The target is the Apple domain-containing protein from Adineta steineri, possibly a single domain of it.

Target sequence: MLIVNLLYFLDNQWICSNMIVLQEKDMLGSDMANRRSTTYTECCSFCLSTPGCSGFVWGWPNNTYPLHQSRCYLKNGFVIPNSAARFTSAHF

Starting minibinder sequence: DDKKLRKKVRKAAKKLIKLVKKNSKKLSKSIRKRVKSKTNIMLKFASAKGKQPVRVGNMVFPAEKKMMIMKAMLKRANGAIEALEALENQ

A model of the two together, with the target as the first chain:
């Protein structure tokens, strides 16, 4: 059934489609801004609407560190990703 | 200038609108509304020249992100066009 491509076009995650999204990865440093974000898609919107943003790290709602729960950290430079439970990283 | 890409995005949006109307009996009202909303966003990006930012609802996308967003829109739109053309032939 070809409707899958139509549903893909209609999917709101297209906002993130230009980014390489890495589950359970962190990126340390190059922070430029942060905001509470309940989904990583909100991080994509935050980054795309912020001049100079090249990527982000998002702490999952159940992150073991309360400070990072549901929080998006925008990056203004490339940082090599490292393994970290309950974070999502993305970059262009 | 991003003129070629904007032209492709505009053409894809217009083709999607036409295909949805042509196949309206095979598509739900919800899907038709969602395609219209997405194609309107595509047309806003296609109309923004040079260094002009793009406003979509309460979001403002800076010009530096415009080319990358339009490339993603075009890729997804072309897939949707292929799907609707195949539906038309069933």
């Amino acid at each position: 059934m070809l409707i899958v491509n139509l549903l893909y076009f209609l999917d709101n995650q297209w906002i993130c489609s230009n980014m390489i999204v890495l589950q359970e990865k962190d990126m340390l440093g190059s922070d430029m801004a942060n905001r509470r974000s309940t989904t990583y898609t909100e991080c994509c919107s935050f980054c795309l609407s912020t001049p100079g943003c090249s990527g982000f790290v998002w702490g999952w709602p159940n992150n073991t560190y309360p400070l990072h729960q549901s929080r998006c950290y925008l990056k203004n430079g490339f940082v090599i990703p490292n393994s970290a439970a309950r974070f999502t990283s993305a970059h262009f | 200038d991003d003129k070629k890409l904007r032209k492709k995005v505009r053409k894809a949006a217009k083709k999607l609108i036409k295909l949805v109307k042509k196949n309206s009996k095979k598509l739900s009202k919800s899907i038709r509304k969602r395609v219209k909303s997405k194609t309107n966003i595509m047309l806003k990006f296609a109309s923004a020249k040079g260094k002009q930012p793009v406003r979509v609802g309460n979001m403002v996308f800076p010009a530096e992100k415009k080319m990358m967003i339009m490339k993603a829109m075009l890729k997804r739109a072309n897939g949707a066009i292929e799907a609707l053309e195949a539906l038309e032939n069933q």

All structures and outcomes here are computed predictions, not experimental measurements.

If you try K65R in the binder's third helix, what outcome for binding do you anticipate?

Result: A predicted improvement, and this variant becomes the current lead. The starting design cannot be placed reliably on the target. R65 now hydrogen-bonds to the backbone of target L48 and C53 and rests against L48 and F92. Arginine's branched tip can probably bridge backbone groups better than lysine's single amine.

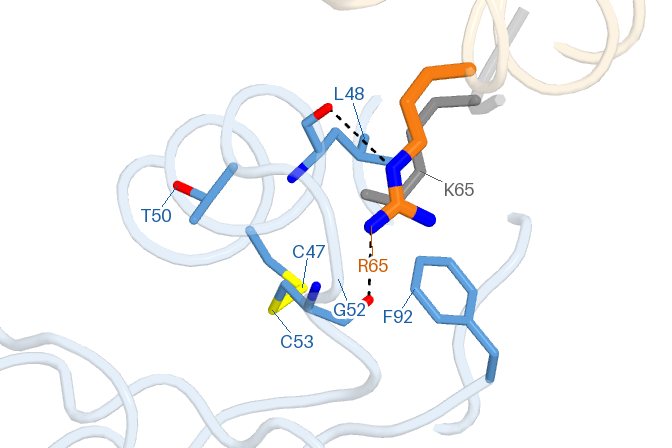
K65R, with the old side chain in gray, the new one in orange, and target residues including L48, C53 and F92 in blue. In every panel, a dashed line is a polar contact in that particular model; the discussion ignores those that don't recur across predictions.

How do L27W, in a binder loop, and F61M, in its second strand, together compare with the current lead?

Result: The variant is predicted to underperform and is dropped. L27 grazed target L6, and F61 lay against target L48 and S49; now no dependable binding arrangement emerges. Either substitution could be responsible.

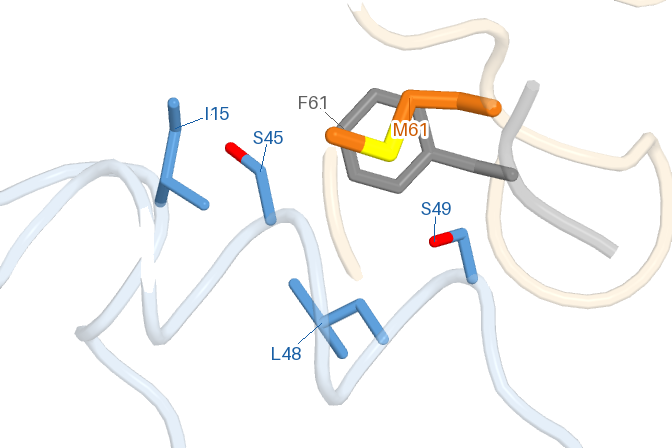
F61M, shown with target I15, S45, L48 and S49.

Does L27A alone undermine what the current lead does well?

Result: No, it is predicted to keep pace, and the lead stays unchanged. The light touch on target L6 disappears, while binder A83 picks up target N5. This loop leucine seems to contribute little.

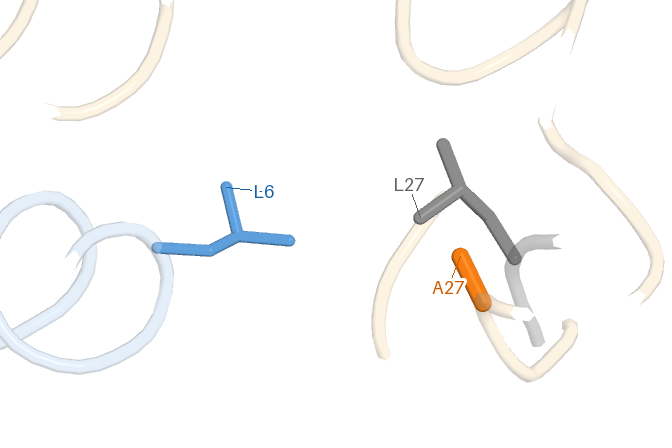
L27A, shown with target L6.

Does F61Y, in the binder's second strand, compromise binding?

Result: No, it strengthens predicted binding and is carried forward. Tyrosine keeps an aromatic ring against target L48 and S49 and adds a hydroxyl. Its partners are the same as phenylalanine's, so the contacts do not explain the gain.

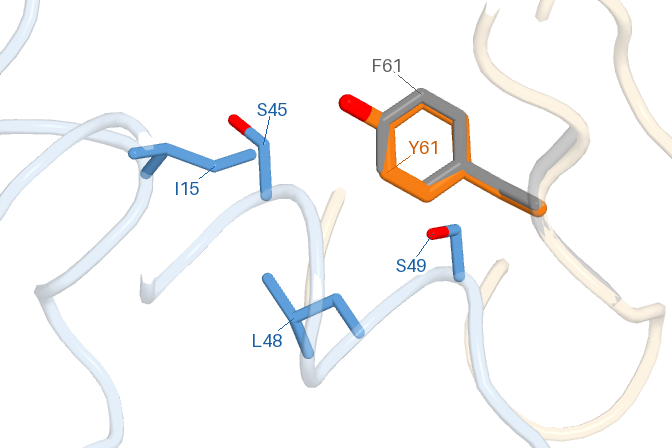
F61Y beside target I15, S45, L48 and S49.

What would you expect from P62V, in the binder loop just after that strand?

Result: A large predicted decline, so P62 stays. Proline sat against target S49, whereas the valine variant has no reliable placement. Proline restricts the backbone and may hold this loop in a shape that positions binder Y61 and R65.

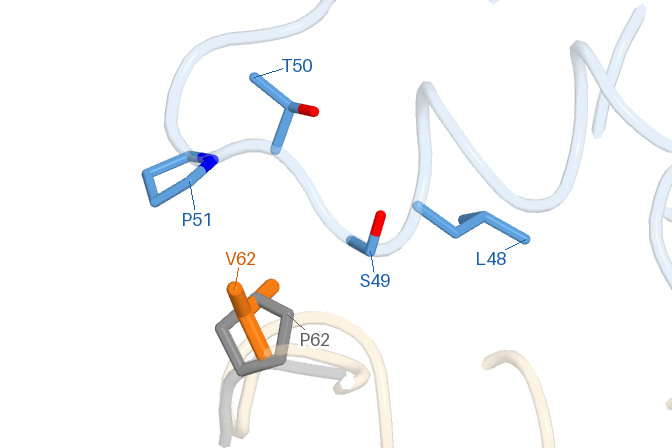
P62V near target L48, S49, T50 and P51.

How does R76Q, in the binder's third helix, measure up to the current lead?

Result: It is predicted to fall far short and is set aside. R76 hydrogen-bonded to target Y8, including its backbone, and lay against Y8, F9 and W14. With glutamine, no convincing complex forms. The shorter side chain plausibly covers too little of this aromatic patch.

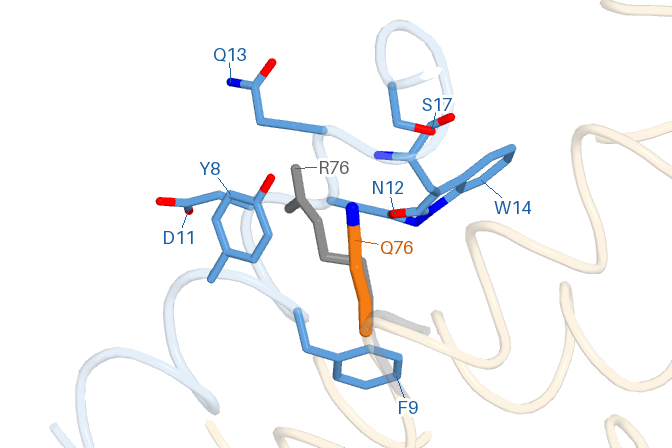
R76Q among target residues including Y8, F9 and W14.

Does E82D, further along that helix, undercut the current lead?

Result: No, predicted binding is about level, and E82 is retained. Glutamate only brushed target N5, and the shorter aspartate makes no lasting contact, suggesting that this touch matters little.

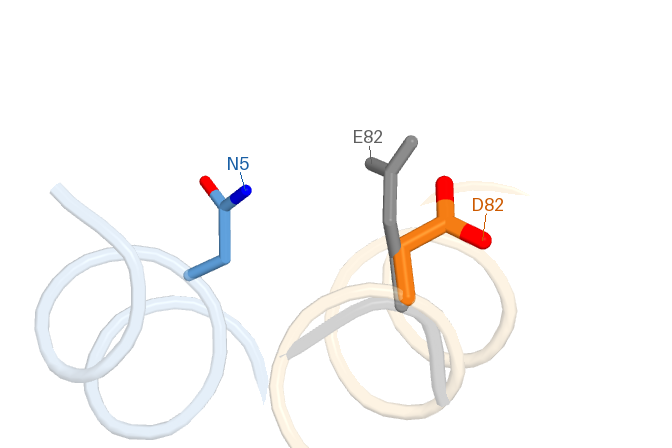
E82D, shown with target N5.

Is binding compromised by M68H in the binder's third helix?

Result: Yes, predicted binding weakens, so M68 remains. Methionine nestled against target N18 and F92, with its backbone hydrogen-bonded to N18. The histidine variant's position on the target is uncertain. A rigid, polar ring may fit poorly where a flexible, nonpolar chain lay.

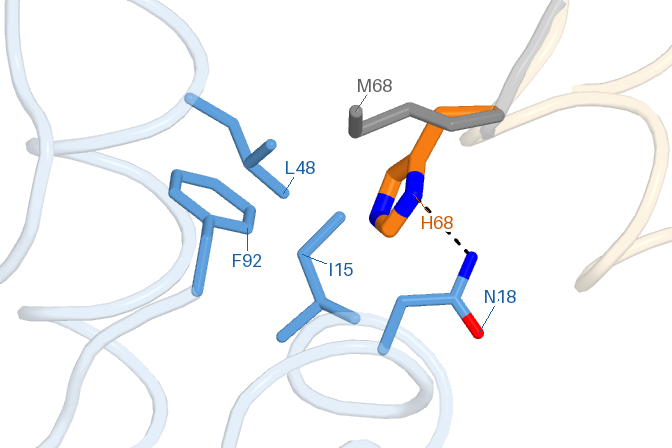
M68H beside target I15, N18, L48 and F92.

If you put R65V into the binder, what do you anticipate?

Result: A predicted decline, and the lead keeps R65. Valine still touches target L48 but gives up F92 and the backbone hydrogen bonds, which its side chain cannot make. Binder M68 also loses its bond to target N18. New contacts from binder M59 to target F46 and binder Y61 to target S45 apparently do not compensate.

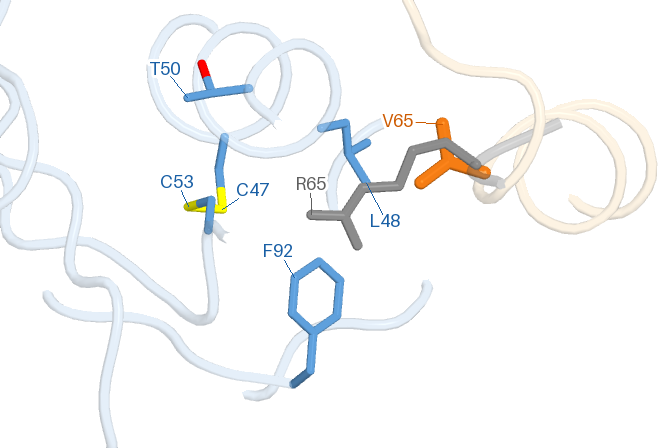
R65V with target C47, L48, T50, C53 and F92.

How would you rate the binder substitution R76F against the current lead?

Result: It probably matches the lead in predicted binding, and it is not adopted. Phenylalanine gives up the hydrogen bonds to target Y8 but still covers Y8, F9 and W14, adding Q13 and S17. Elsewhere, binder R34 gains a salt bridge with target D11, while binder K38 loses its bonds to the backbone of target L10 and D11. A flat ring may stand in for arginine's flat tip.

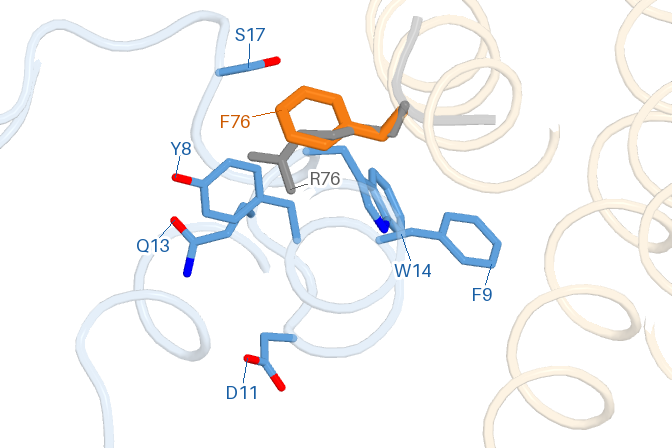
R76F among target Y8, F9, D11, Q13, W14 and S17.

Does R76W, at the same position, undermine the current lead?

Result: Yes, the predicted loss is severe, and R76 stays. Arginine's contacts with target Y8, F9 and W14 give way to a complex with no trustworthy arrangement. Since phenylalanine is tolerated, tryptophan's double ring is perhaps too bulky.

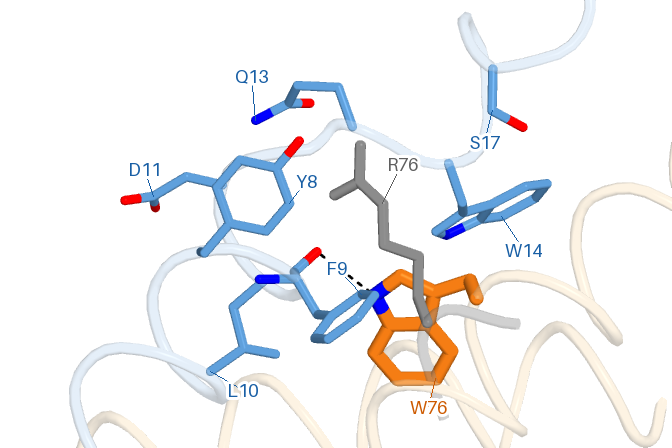
R76W with target residues including Y8, F9 and W14.

Can you tell whether A72P, within the binder's third helix, compromises binding?

Result: It doesn't; predicted binding strengthens, and P72 joins the lead. Alanine skimmed target W14, S17 and N18, whereas proline settles against S17. Binder M59, Y61 and M68 gain contacts with target F46, S45 and L48, respectively, although binder R76 loses a hydrogen bond to target Y8. Proline often disrupts helices, but here it may adjust the helix so that neighboring residues sit better.

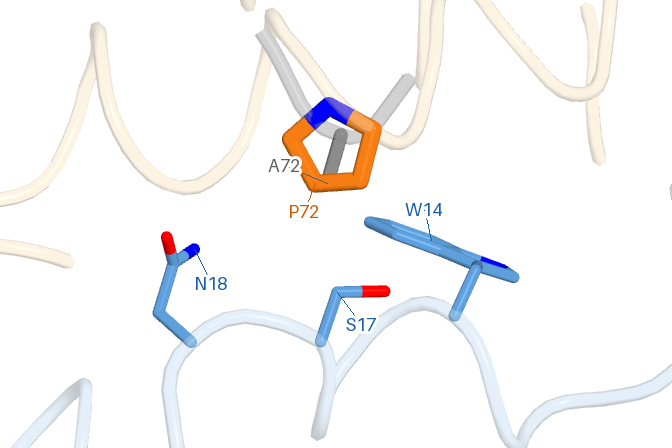
A72P beside target W14, S17 and N18.

What outcome do you foresee for P72N in the binder?

Result: A steep predicted decline, so proline is kept. Asparagine still meets target S17 and adds a hydrogen bond to N18, but binder M68 loses its own bond to that residue. Binder Y61 trades target S45 for I15, binder R65 gains a bond to the backbone of target C47, and binder K38 loses one to target N12. The new bonds seem not to replace the shape that proline provides.

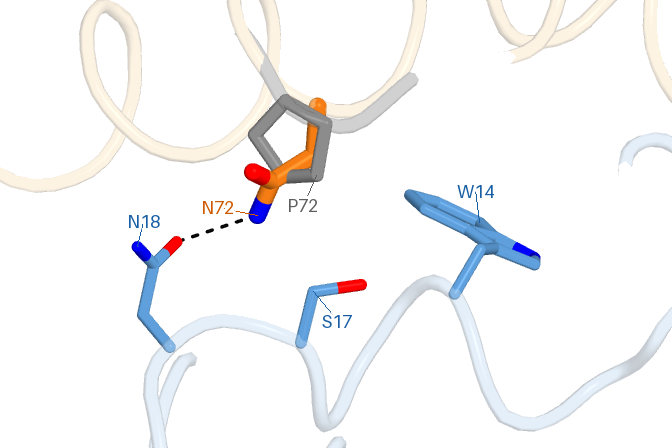
P72N beside target W14, S17 and N18.

How does the binder fare with R65F, relative to the current lead?

Result: It is predicted to do far worse and is discarded. The ring touches target L48 but loses F92 and cannot hydrogen-bond to the target backbone. Binder M59 and M68 also let go of target F46 and L48, respectively, though binder P62 gains target P51. Bulk apparently cannot replace arginine's polar tip here.

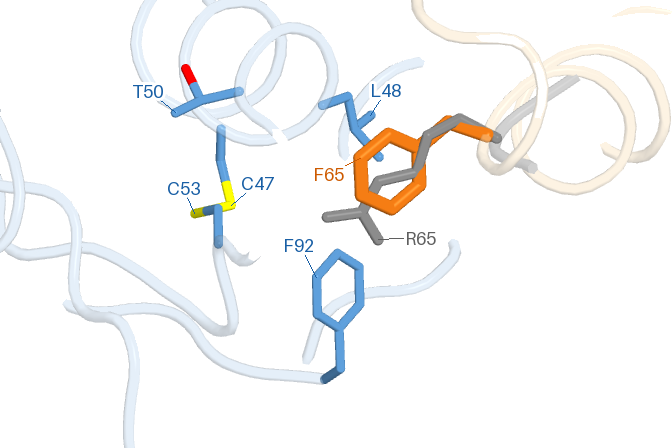
R65F with target C47, L48, T50, C53 and F92.

Does reverting the binder's strand residue with Y61F erode what the current lead achieves?

Result: No, it keeps pace in the prediction, and Y61 stays. Both rings lie against target S45, L48 and S49, though binder R65 loses its bond to the backbone of target L48. The ring seems to matter most, and tyrosine's earlier advantage may depend on the surrounding sequence.

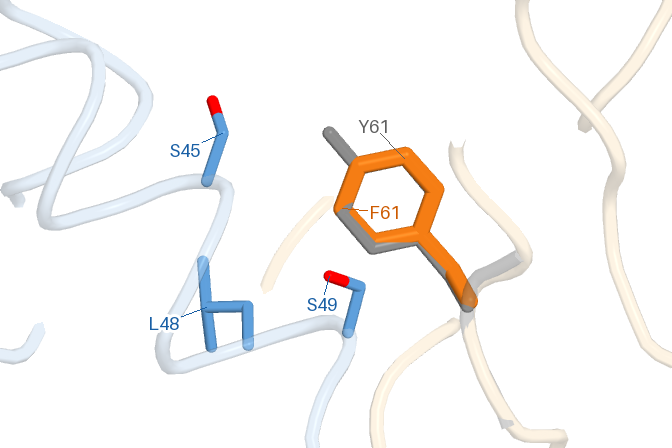
Y61F next to target S45, L48 and S49.

Would R65A compromise the binder's hold on the target?

Result: Yes, binding is expected to weaken, and the lead is unchanged. Alanine keeps contact with target L48 but loses F92 and the backbone bonds to L48 and C53. With no contacts changing elsewhere, the loss points to arginine's own reach and hydrogen bonding.

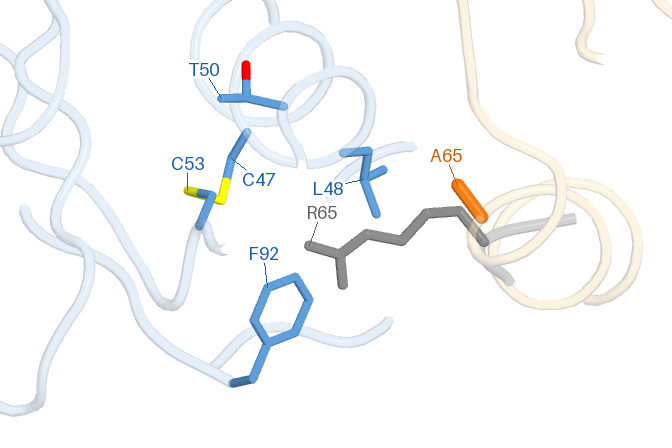
R65A with target C47, L48, T50, C53 and F92.

If you try P72K in the binder's third helix, what do you expect?

Result: A large predicted decline, so P72 remains. Lysine leaves target S17 to touch and hydrogen-bond with N18, and binder M68 again loses its bond there. Binder M59 and Y61 lose target F46 and S45, while binder P62 gains target P51 and binder R65 bonds to the backbone of target C47. Like asparagine, lysine may compete for target N18 while removing proline's constraint.

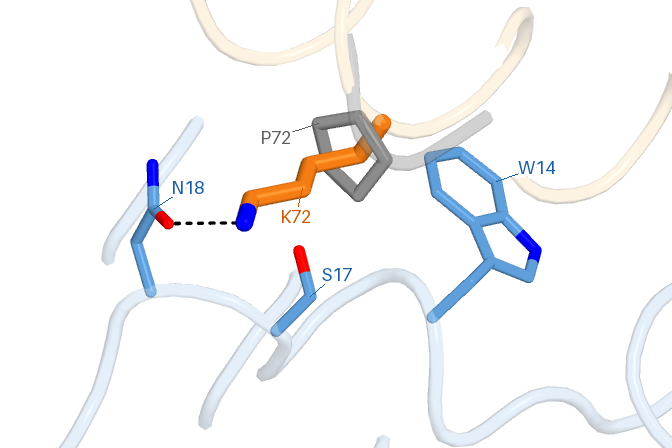
P72K beside target W14, S17 and N18.

How does K38R, in the binder's second helix, compare with the current lead?

Result: It is predicted to outperform the lead and replaces it. Lysine touched target F9 and L10 and hydrogen-bonded to N12 and the backbone of L10 and D11. Arginine bonds to the backbone of F9 and L10, rests on both, and also reaches W14. Binder R76 regains its bond to target Y8 but loses a salt bridge with D11, and binder I69 leaves target I15. Arginine's broad, flat tip may suit this mix of backbone and aromatic rings.

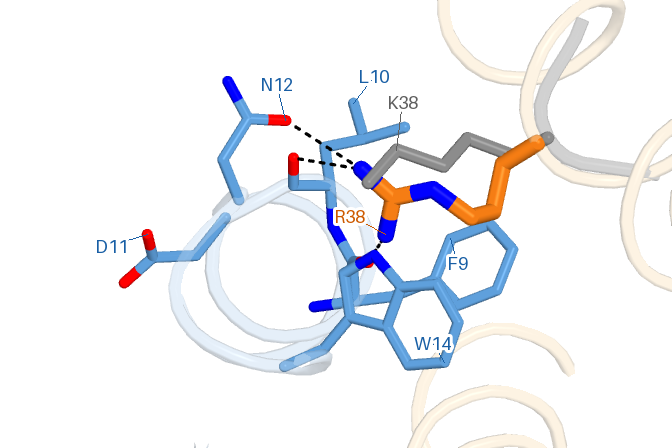
K38R among target F9, L10, D11, N12 and W14.

Do M59F, in the binder's second strand, and M67K, in its third helix, together undermine the current lead?

Result: No, they are predicted to build on it, and both are kept. M59 touched target S45 and F46; F59 retains these and extends to target R35 and S49. Binder position 67 has no persistent target contact before or after. The ring's wider coverage is a plausible explanation, but neither substitution is tested alone, so neither can take the credit.

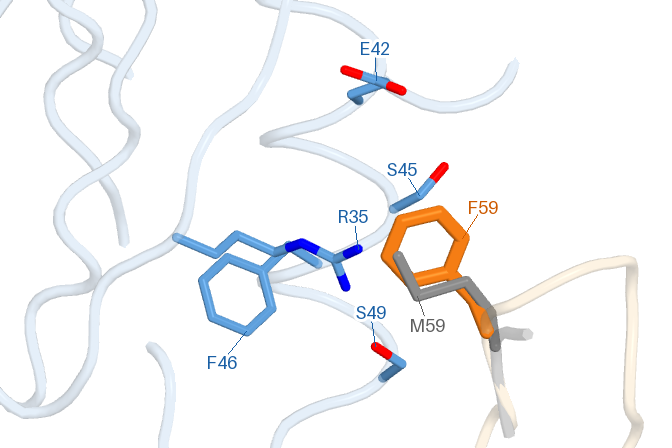
M59F with target R35, E42, S45, F46 and S49.

This variant is the best overall, carrying K38R, M59F, F61Y, K65R, M67K and A72P. It is predicted to bind far better than the starting design, with a confidently modelled interface.

Final sequence: DDKKLRKKVRKAAKKLIKLVKKNSKKLSKSIRKRVKSRTNIMLKFASAKGKQPVRVGNFVYPAERKKMIMKPMLKRANGAIEALEALENQ

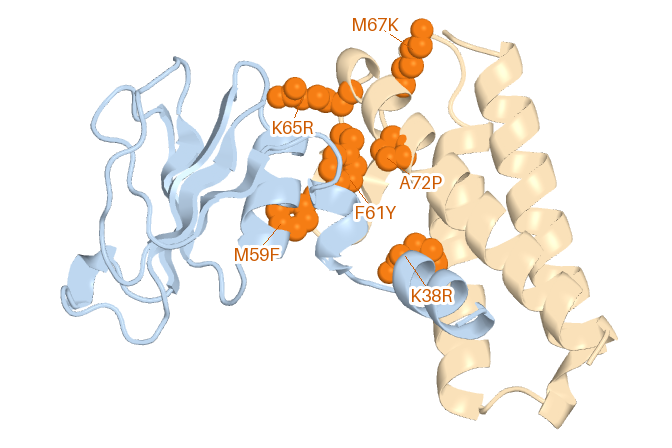
The whole final complex, with the target in pale blue, the binder in pale orange, and side chains that differ from the start as orange spheres.

The predictions favor a binder that covers two areas of this target. Around target Y8, F9, L10 and W14, they favor arginines at binder positions 38 and 76, which lie against aromatic rings while hydrogen-bonding to the backbone. Phenylalanine does about as well at 76. Nonpolar binder residues, including L16, V35, I41, M42, I69 and M73, complete this surface.

Around target S45, F46, L48, S49 and F92, the predictions favor arginine at binder position 65 to reach the backbone, an aromatic ring at 61 and a flexible methionine at 68. Phenylalanine at 59 also fits, though it is supported only alongside K67. Proline is preferred both at binder position 62, against target S49, and at 72, against target S17.

The binder substitutions predicted to hurt are valine, alanine or phenylalanine at 65, glutamine or tryptophan at 76, histidine at 68, valine at 62, and the pairing of L27W with F61M. Asparagine and lysine at 72 are also disfavored, even though each adds a hydrogen bond of its own. Shortening the peripheral side chains at 27 and 82 makes little predicted difference.